Researcher: The target is a putative tail fiber protein gp53-like C-terminal domain-containing protein from Methylobacteriaceae.

Target sequence: MATRRPLVANSGRADEISASDVLAPATLGYSSGSNANGTWWKAPDGIIEQFGTVTLTNGTVTVTFPIAFPNACFHVDPVPVSVSAVGTSVSAWLNAVPSKTNATINGRSFTTVLGVLNIGLGSFDLKWHAIGN

Starting minibinder sequence: SNEKDKEILELFKKASKKLEERIDKYSDDDLREILTVFKDDNPPSDDLWKDFDMENASREELKEMMEKYYEEMIEYFKQ

In silico complex, binder last:
């Protein structure tokens, strides 16, 4: 087994990369992109991570990933962005196992007023993160 | 419905019962404040709130609206 160093073209010959040279991520097999649904990046081993923000209203939202996972979505983390009135907290969770293309997220708000608990459908922003391949 | 909605349903039932047991401790304005939060948090039934006059409702009207609210939300979370 041998360790190899990258080469660059230099005046019609190949030289080893210098200390001041920078390899582009694409040369190492990384890729990335973004669209209206969010941002994604792909590692050389085929792991894909995707990110975005959505607004949950009336207790549920379906998130469409920027790109489809070729094989599977392993996990989605929905994280509420804190926008709460006094005495209100929010929670979000996955409604079902994610597909290759989307995830459905449920959320609720919890408000206490004069010692009375109310539970609302809630309207709040979420940051979500998906990982898969 | 899912498992979280089943837990929420039980929380609503407990909250409704607790409020009924304690209702005499609240003034009419306290009841208006509570119902205002209910309305702001759960607008899925505009028919429930459509013609309700929060500021001028009698104590009996306020109590009746609270009962209607809990009945509607319990029915919603059963689905």
């Amino acid at each position: 087994m041998a360790t190899r160093r990258p080469l660059v073209a230099n005046s019609g010959r190949a030289d080893e990369i210098s200390a001041s040279d920078v390899l582009a991520p694409a040369t190492l097999g990384y890729s990335s992109g973004s669209n209206a649904n969010g941002t994604w990046w792909k590692a050389p081993d085929g792991i894909i991570e995707q990110f975005g923000t959505v607004t949950l209203t009336n207790g549920t939202v379906t998130v469409t990933f920027p790109i489809a996972f070729p094989n599977a979505c392993f996990h989605v983390d929905p994280v509420p962005v804190s926008v709460s009135a006094v005495g209100t907290s929010v929670s979000a969770w996955l409604n079902a196992v994610p597909s290759k293309t989307n995830a459905t997220i449920n959320g609720r708000s919890f408000t206490t007023v004069l010692g009375v608990l109310n539970i609302g459908l809630g309207s709040f922003d979420l940051k979500w993160h998906a990982i898969g391949n | 419905s899912n498992e979280k909605d089943k837990e929420i349903l039980e929380l609503f039932k407990k909250a409704s019962k607790k409020l009924e047991e304690r209702i005499d401790k609240y003034s009419d304005d306290d009841l208006r404040e509570i119902l205002t939060v209910f309305k702001d948090d759960n607008p899925p039934s505009d028919d429930l709130w459509k013609d309700f006059d929060m500021e001028n409702a009698s104590r009996e009207e306020l109590k009746e609206m609270m009962e209607k609210y809990y009945e509607e939300m319990i029915e919603y979370f059963k689905q």

Modeller: Every structure and outcome here is a computed prediction, with no measured affinity behind it.

Researcher: The first trial makes Y26W+D41F+N42T in the binder. How does it compare with the starting design, our parent sequence?

Modeller: It is predicted to impair binding severely. In the parent sequence, loop residues Y26 and N42 hydrogen-bond to the target's backbone, Y26 at L114 and N42 at I119 and L121. D41, in helix 2, hydrogen-bonds to target T111 and N118. The variant has no reliable pose, but phenylalanine cannot supply aspartate's bonds, and the other replacements may not reach the same partners.

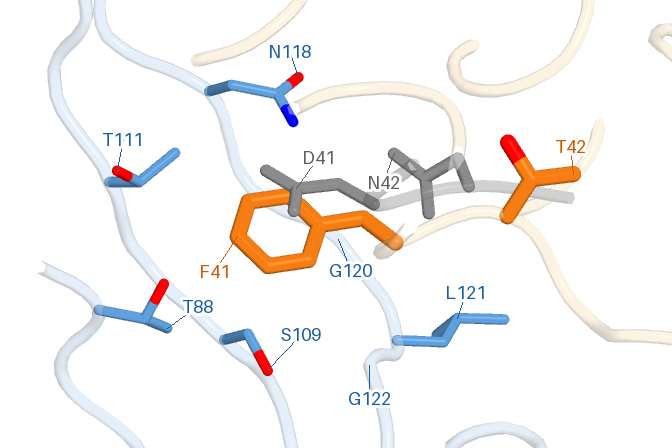
Binder substitutions D41F+N42T near target T111, N118, G120 and L121, with old side chains gray, new ones orange and target residues blue. These views use one predicted model apiece and draw its polar contacts as dashes; the text goes by what most predictions agree on, which may be fewer bonds.

Researcher: What about D30F+E33I in helix 2, together with F77W in helix 4?

Modeller: The predicted effect is strongly negative. Binder D30 and E33 originally lie against target L114, and F77 against R108 and L121. Surrounding a leucine with hydrophobic groups sounds reasonable, but the variant cannot be placed with confidence. Lost charge or extra bulk could be responsible.

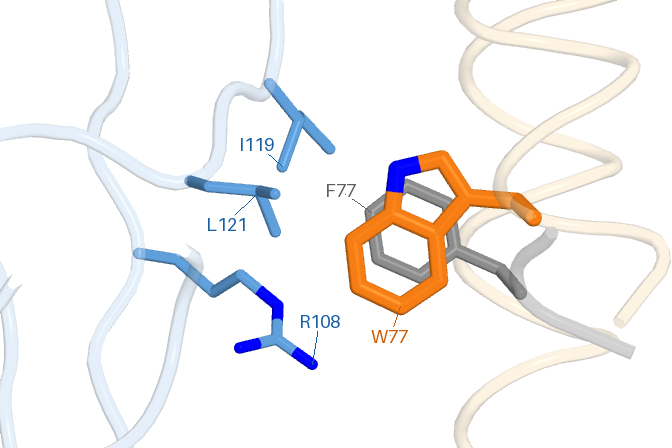
F77W beside target R108, I119 and L121.

Researcher: How does K4N+F38H+Y69N fare?

Modeller: It ranks lower. In helix 1, N4 still touches target W93, as lysine does. H38, in helix 2, keeps phenylalanine's contact with target N118 but loses V116. In helix 4, N69 makes no lasting contact, whereas tyrosine rests on N118 and hydrogen-bonds to it. Smaller polar side chains seem to cover this patch poorly, despite a new backbone hydrogen bond between binder D41 and target L121.

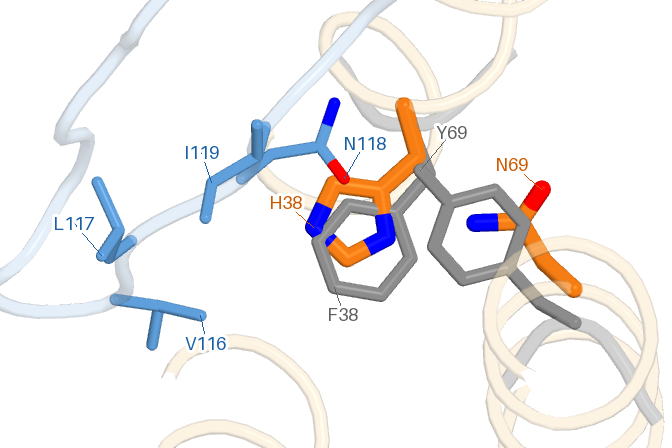
F38H+Y69N near target V116, L117, N118 and I119.

Researcher: What happens with A15V, in helix 1, plus N42L?

Modeller: That pair is predicted to diminish binding. Valine settles against target L117, which alanine only grazes, and binder L11 reaches L117 too. However, L42 gives up asparagine's backbone hydrogen bonds and its contact with target G120, while binder F77 leaves target L121. I infer that the added packing does not make up for these losses.

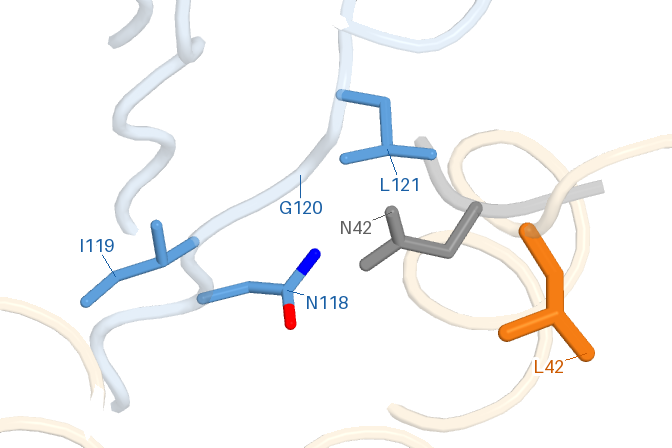
N42L near target I119, G120 and L121.

Researcher: And the trial with F12I+V37A+F38L?

Modeller: It is predicted to be harmful. I12, in helix 1, preserves the contact with target I119. In helix 2, A37 keeps target V113 but loses T111, and L38 keeps N118 but loses V116. Binder I34 also slips off V113. Together, the smaller side chains probably leave helix 2 fitting more loosely against the target's strands.

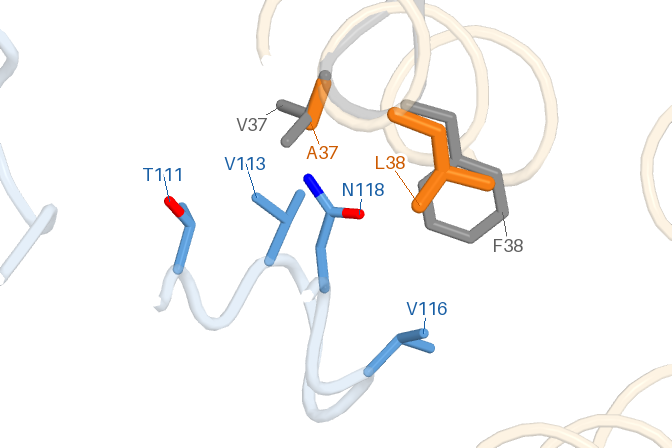
V37A+F38L facing target T111, V113, V116 and N118.

Researcher: Suppose we combine L19M in helix 1 with I34N in helix 2.

Modeller: That ranks far lower, with no dependable pose. Binder L19 only brushes target V116, but I34 nestles among V113, L114 and V116. A polar amide in that hydrophobic cluster is the likelier problem, although the pair does not isolate it.

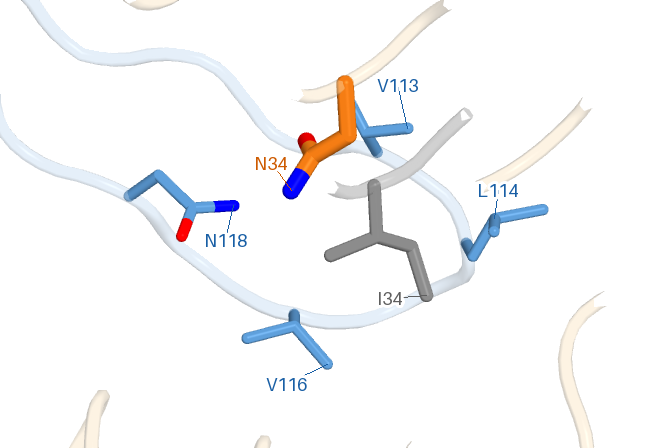
I34N among target V113, L114, V116 and N118.

Researcher: What is the prediction for Y26N+V37I+F77I?

Modeller: A large negative effect, and an uncertain placement. Asparagine may be too short for Y26's hydrogen bond to the target's L114 backbone. Isoleucine adds bulk where V37 meets target T111 and V113, and removes the ring that F77 lays against R108 and L121. Any of these could matter.

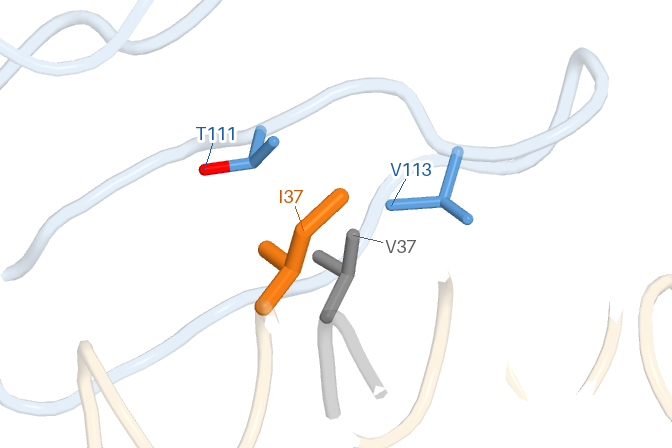
V37I next to target T111 and V113.

Researcher: How about A15L+D30W+E33I?

Modeller: Binding is predicted to diminish sharply, and no convincing complex emerges. Leucine needs more room than A15 near target L117, while the other substitutions replace the acids flanking target L114. Both trials with an aromatic residue at binder position 30 fare badly, but both also contain E33I, so their effects cannot be separated.

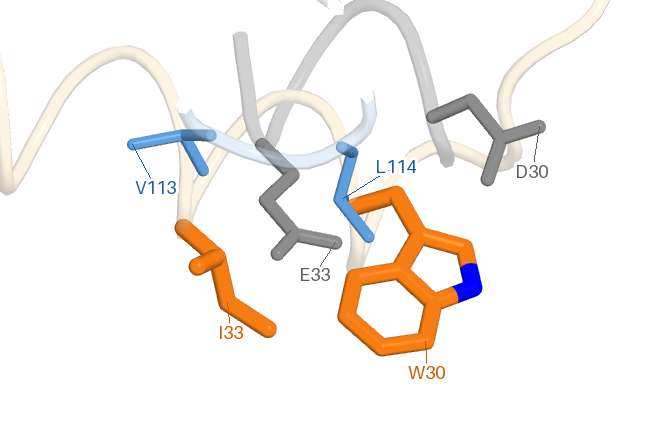
D30W+E33I near target V113 and L114.

Researcher: Where does I34T+F77Y rank?

Modeller: Far below the parent sequence, without a trustworthy pose. Threonine keeps isoleucine's branching but offers less nonpolar surface to target V113, L114 and V116. Tyrosine adds a hydroxyl to the ring that meets target R108 and L121. Either site may tolerate added polarity poorly.

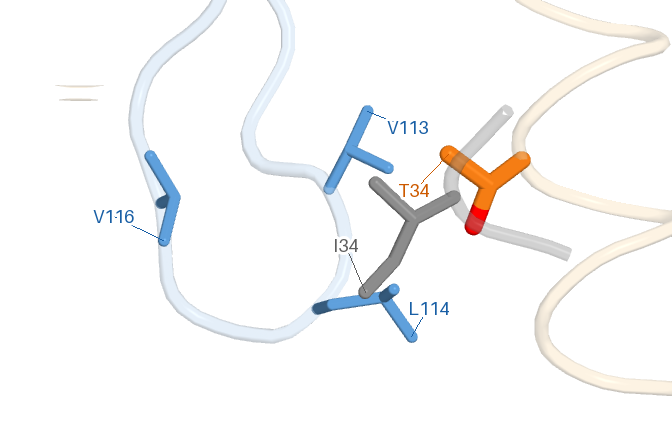
I34T facing target V113, L114 and V116.

Researcher: What does N2F+L11E+Y69E do?

Modeller: It is predicted to impair binding, and the pose is unresolved. Binder N2, in the opening loop, has no stable contact to lose. L11E puts a charge where leucine meets target I119, and Y69E removes the phenol that bonds to target N118. These are plausible costs, particularly if the charges become buried.

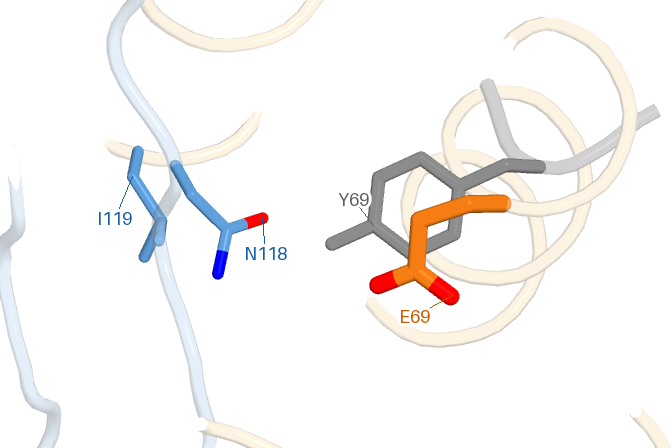
Y69E near target N118 and I119.

Researcher: Take I34T with two helix 4 substitutions, giving I34T+Y70S+Y76F.

Modeller: This is predicted to be very harmful. Binder Y70 originally skims target V116 and L117, and Y76 leans on L121, but no reliable pose shows their replacements. Both trials containing I34T rank far lower, which casts suspicion on weakening that hydrophobic contact. Shrinking Y70 might also disturb the binder's own packing.

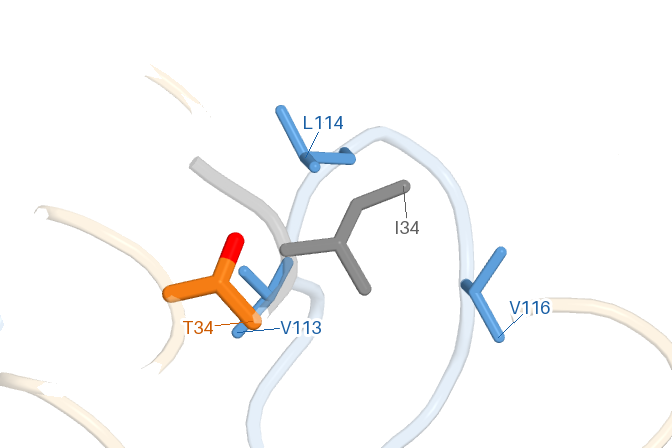
I34T beside target V113, L114 and V116.

Researcher: And L11F+D41N+Y69L?

Modeller: The predicted effect is negative, with the binder's position left uncertain. Phenylalanine is bulkier than L11 against target I119, and leucine cannot reproduce Y69's hydrogen bond to target N118. D41N retains the shape but removes the charge and swaps an acceptor for a donor, which could upset bonding to target T111 and N118.

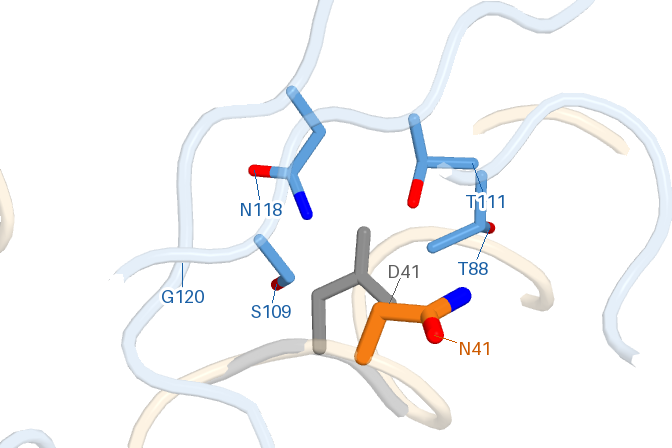
D41N near target T111, N118 and G120.

Researcher: What comes of L19F+D30E+M66A?

Modeller: It is predicted to boost binding and becomes the parent sequence. F19 rests on target V116, which leucine hardly reaches, and E30 keeps the contact with target L114 while staying acidic. Position 66, in helix 4, has no persistent target contact before or after. Binder I8 gains target F110, while F77 loses L121. Fuller coverage of V116 is a plausible explanation, but no substitution can be credited alone.

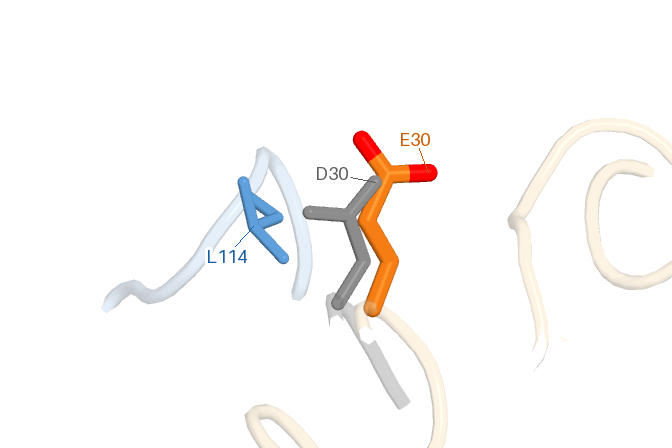
D30E alongside target L114.

Researcher: On that parent sequence, what about I8V in helix 1 plus P44A in a loop?

Modeller: The pair is predicted to be helpful and is carried forward too. V8 retains target W93 and I119 but gives up F110. A44 lightly touches target L121, where proline has no lasting contact. Binder D5 gains packing against target W93, and N42 against G120. A smaller side chain and a freer loop might let these neighbours settle closer, though the contacts do not say which matters.

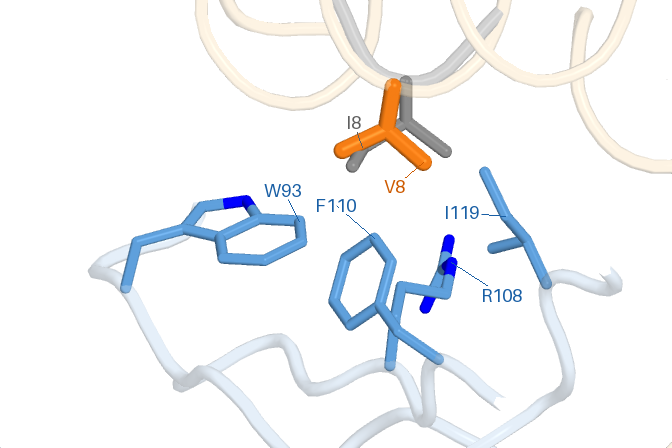
I8V among target W93, R108, F110 and I119.

Researcher: How does W49F+Y76V compare?

Modeller: It is predicted to be harmless, ranking about level, so the parent sequence stays. Position 49, in helix 3, makes no sustained target contact with either ring. V76 still meets target L121, suggesting that this contact does not require tyrosine. Binder V8 gains target R108 and Y69 gains packing on N118, while D41 loses its backbone hydrogen bond with L121.

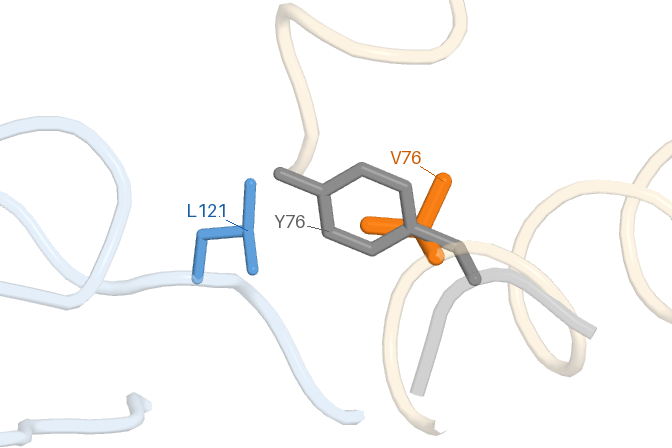
Y76V against target L121.

Researcher: What about I34F+F38H+N42V?

Modeller: It ranks much lower and yields no credible pose. Phenylalanine may crowd the site that I34 fills among target V113, L114 and V116. Histidine is more polar than F38 beside V116 and N118, and valine cannot make N42's side-chain hydrogen bonds. Like threonine and leucine at position 42, it accompanies a lower rank, consistent with a preference for the amide.

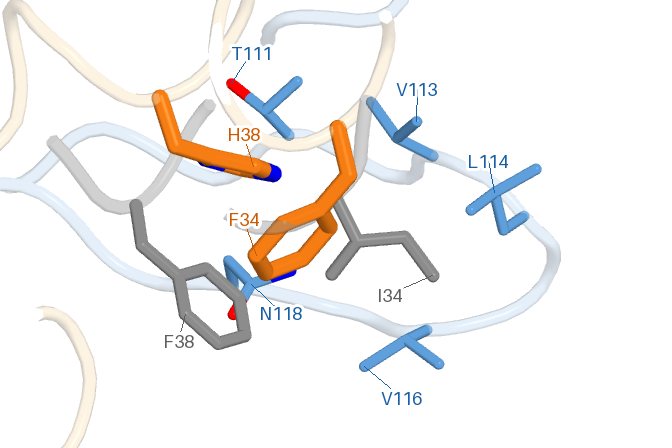
I34F+F38H near target V113, L114, V116 and N118.

Researcher: And K4M+V8I+I34V?

Modeller: The predicted effect is negative. M4 still touches target W93. Restoring I8 keeps target I119 and recovers F110 but loses W93, and binder D5 loses both its packing on W93 and its hydrogen bonds to W93 and N106. V34 holds target V113 and L114 but no longer reaches V116. New contacts from binder R22 to target G115, and from Y26 to L114, apparently do not compensate.

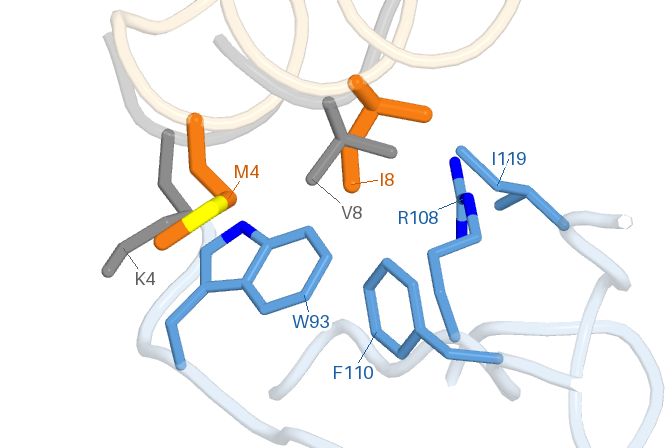
K4M+V8I near target W93, R108, F110 and I119.

Researcher: Which design is best overall?

Modeller: The one carrying I8V+L19F+D30E+P44A+M66A. It ranks far higher than the start, and its interface is predicted with confidence.

Final sequence: SNEKDKEVLELFKKASKKFEERIDKYSDDELREILTVFKDDNPASDDLWKDFDMENASREELKEMAEKYYEEMIEYFKQ

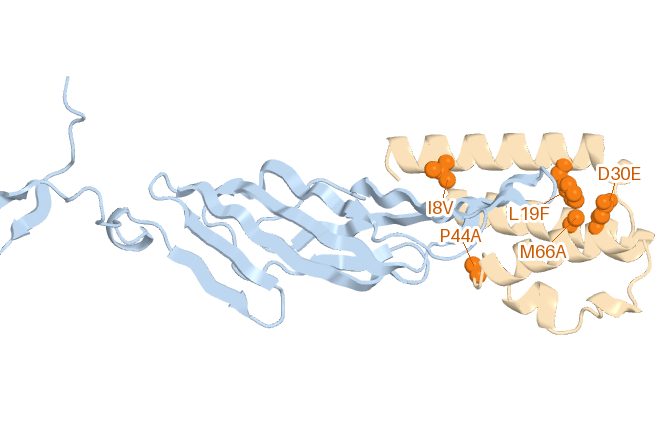
The final complex, with the target pale blue, the binder pale orange and side chains that differ from the start as orange spheres.

Researcher: What does this target want from a binder?

Modeller: The predictions favor well-fitted hydrophobic side chains over its strands, with polar groups placed for specific hydrogen bonds. In helix 1, that means V8 against target W93 and I119, L11 and F12 on I119, and F19 on V116, with D5 bonding to W93 and N106. In helix 2, I34, V37 and F38 cover the stretch from target T111 to N118, while E30 and E33 flank L114. In helix 4, F77 meets target R108, I119 and L121, and position 76 accepts tyrosine or valine.

The favored polar contacts also include binder Y26 and N42 to the target's backbone, D41 to T111 and N118, and Y69 to N118. The predictions argue against replacing these, making both positions 30 and 33 hydrophobic, shrinking F38, or altering I34, where smaller, larger and polar replacements all appear in lower-ranked designs. Because substitutions come in groups, each preference remains an inference.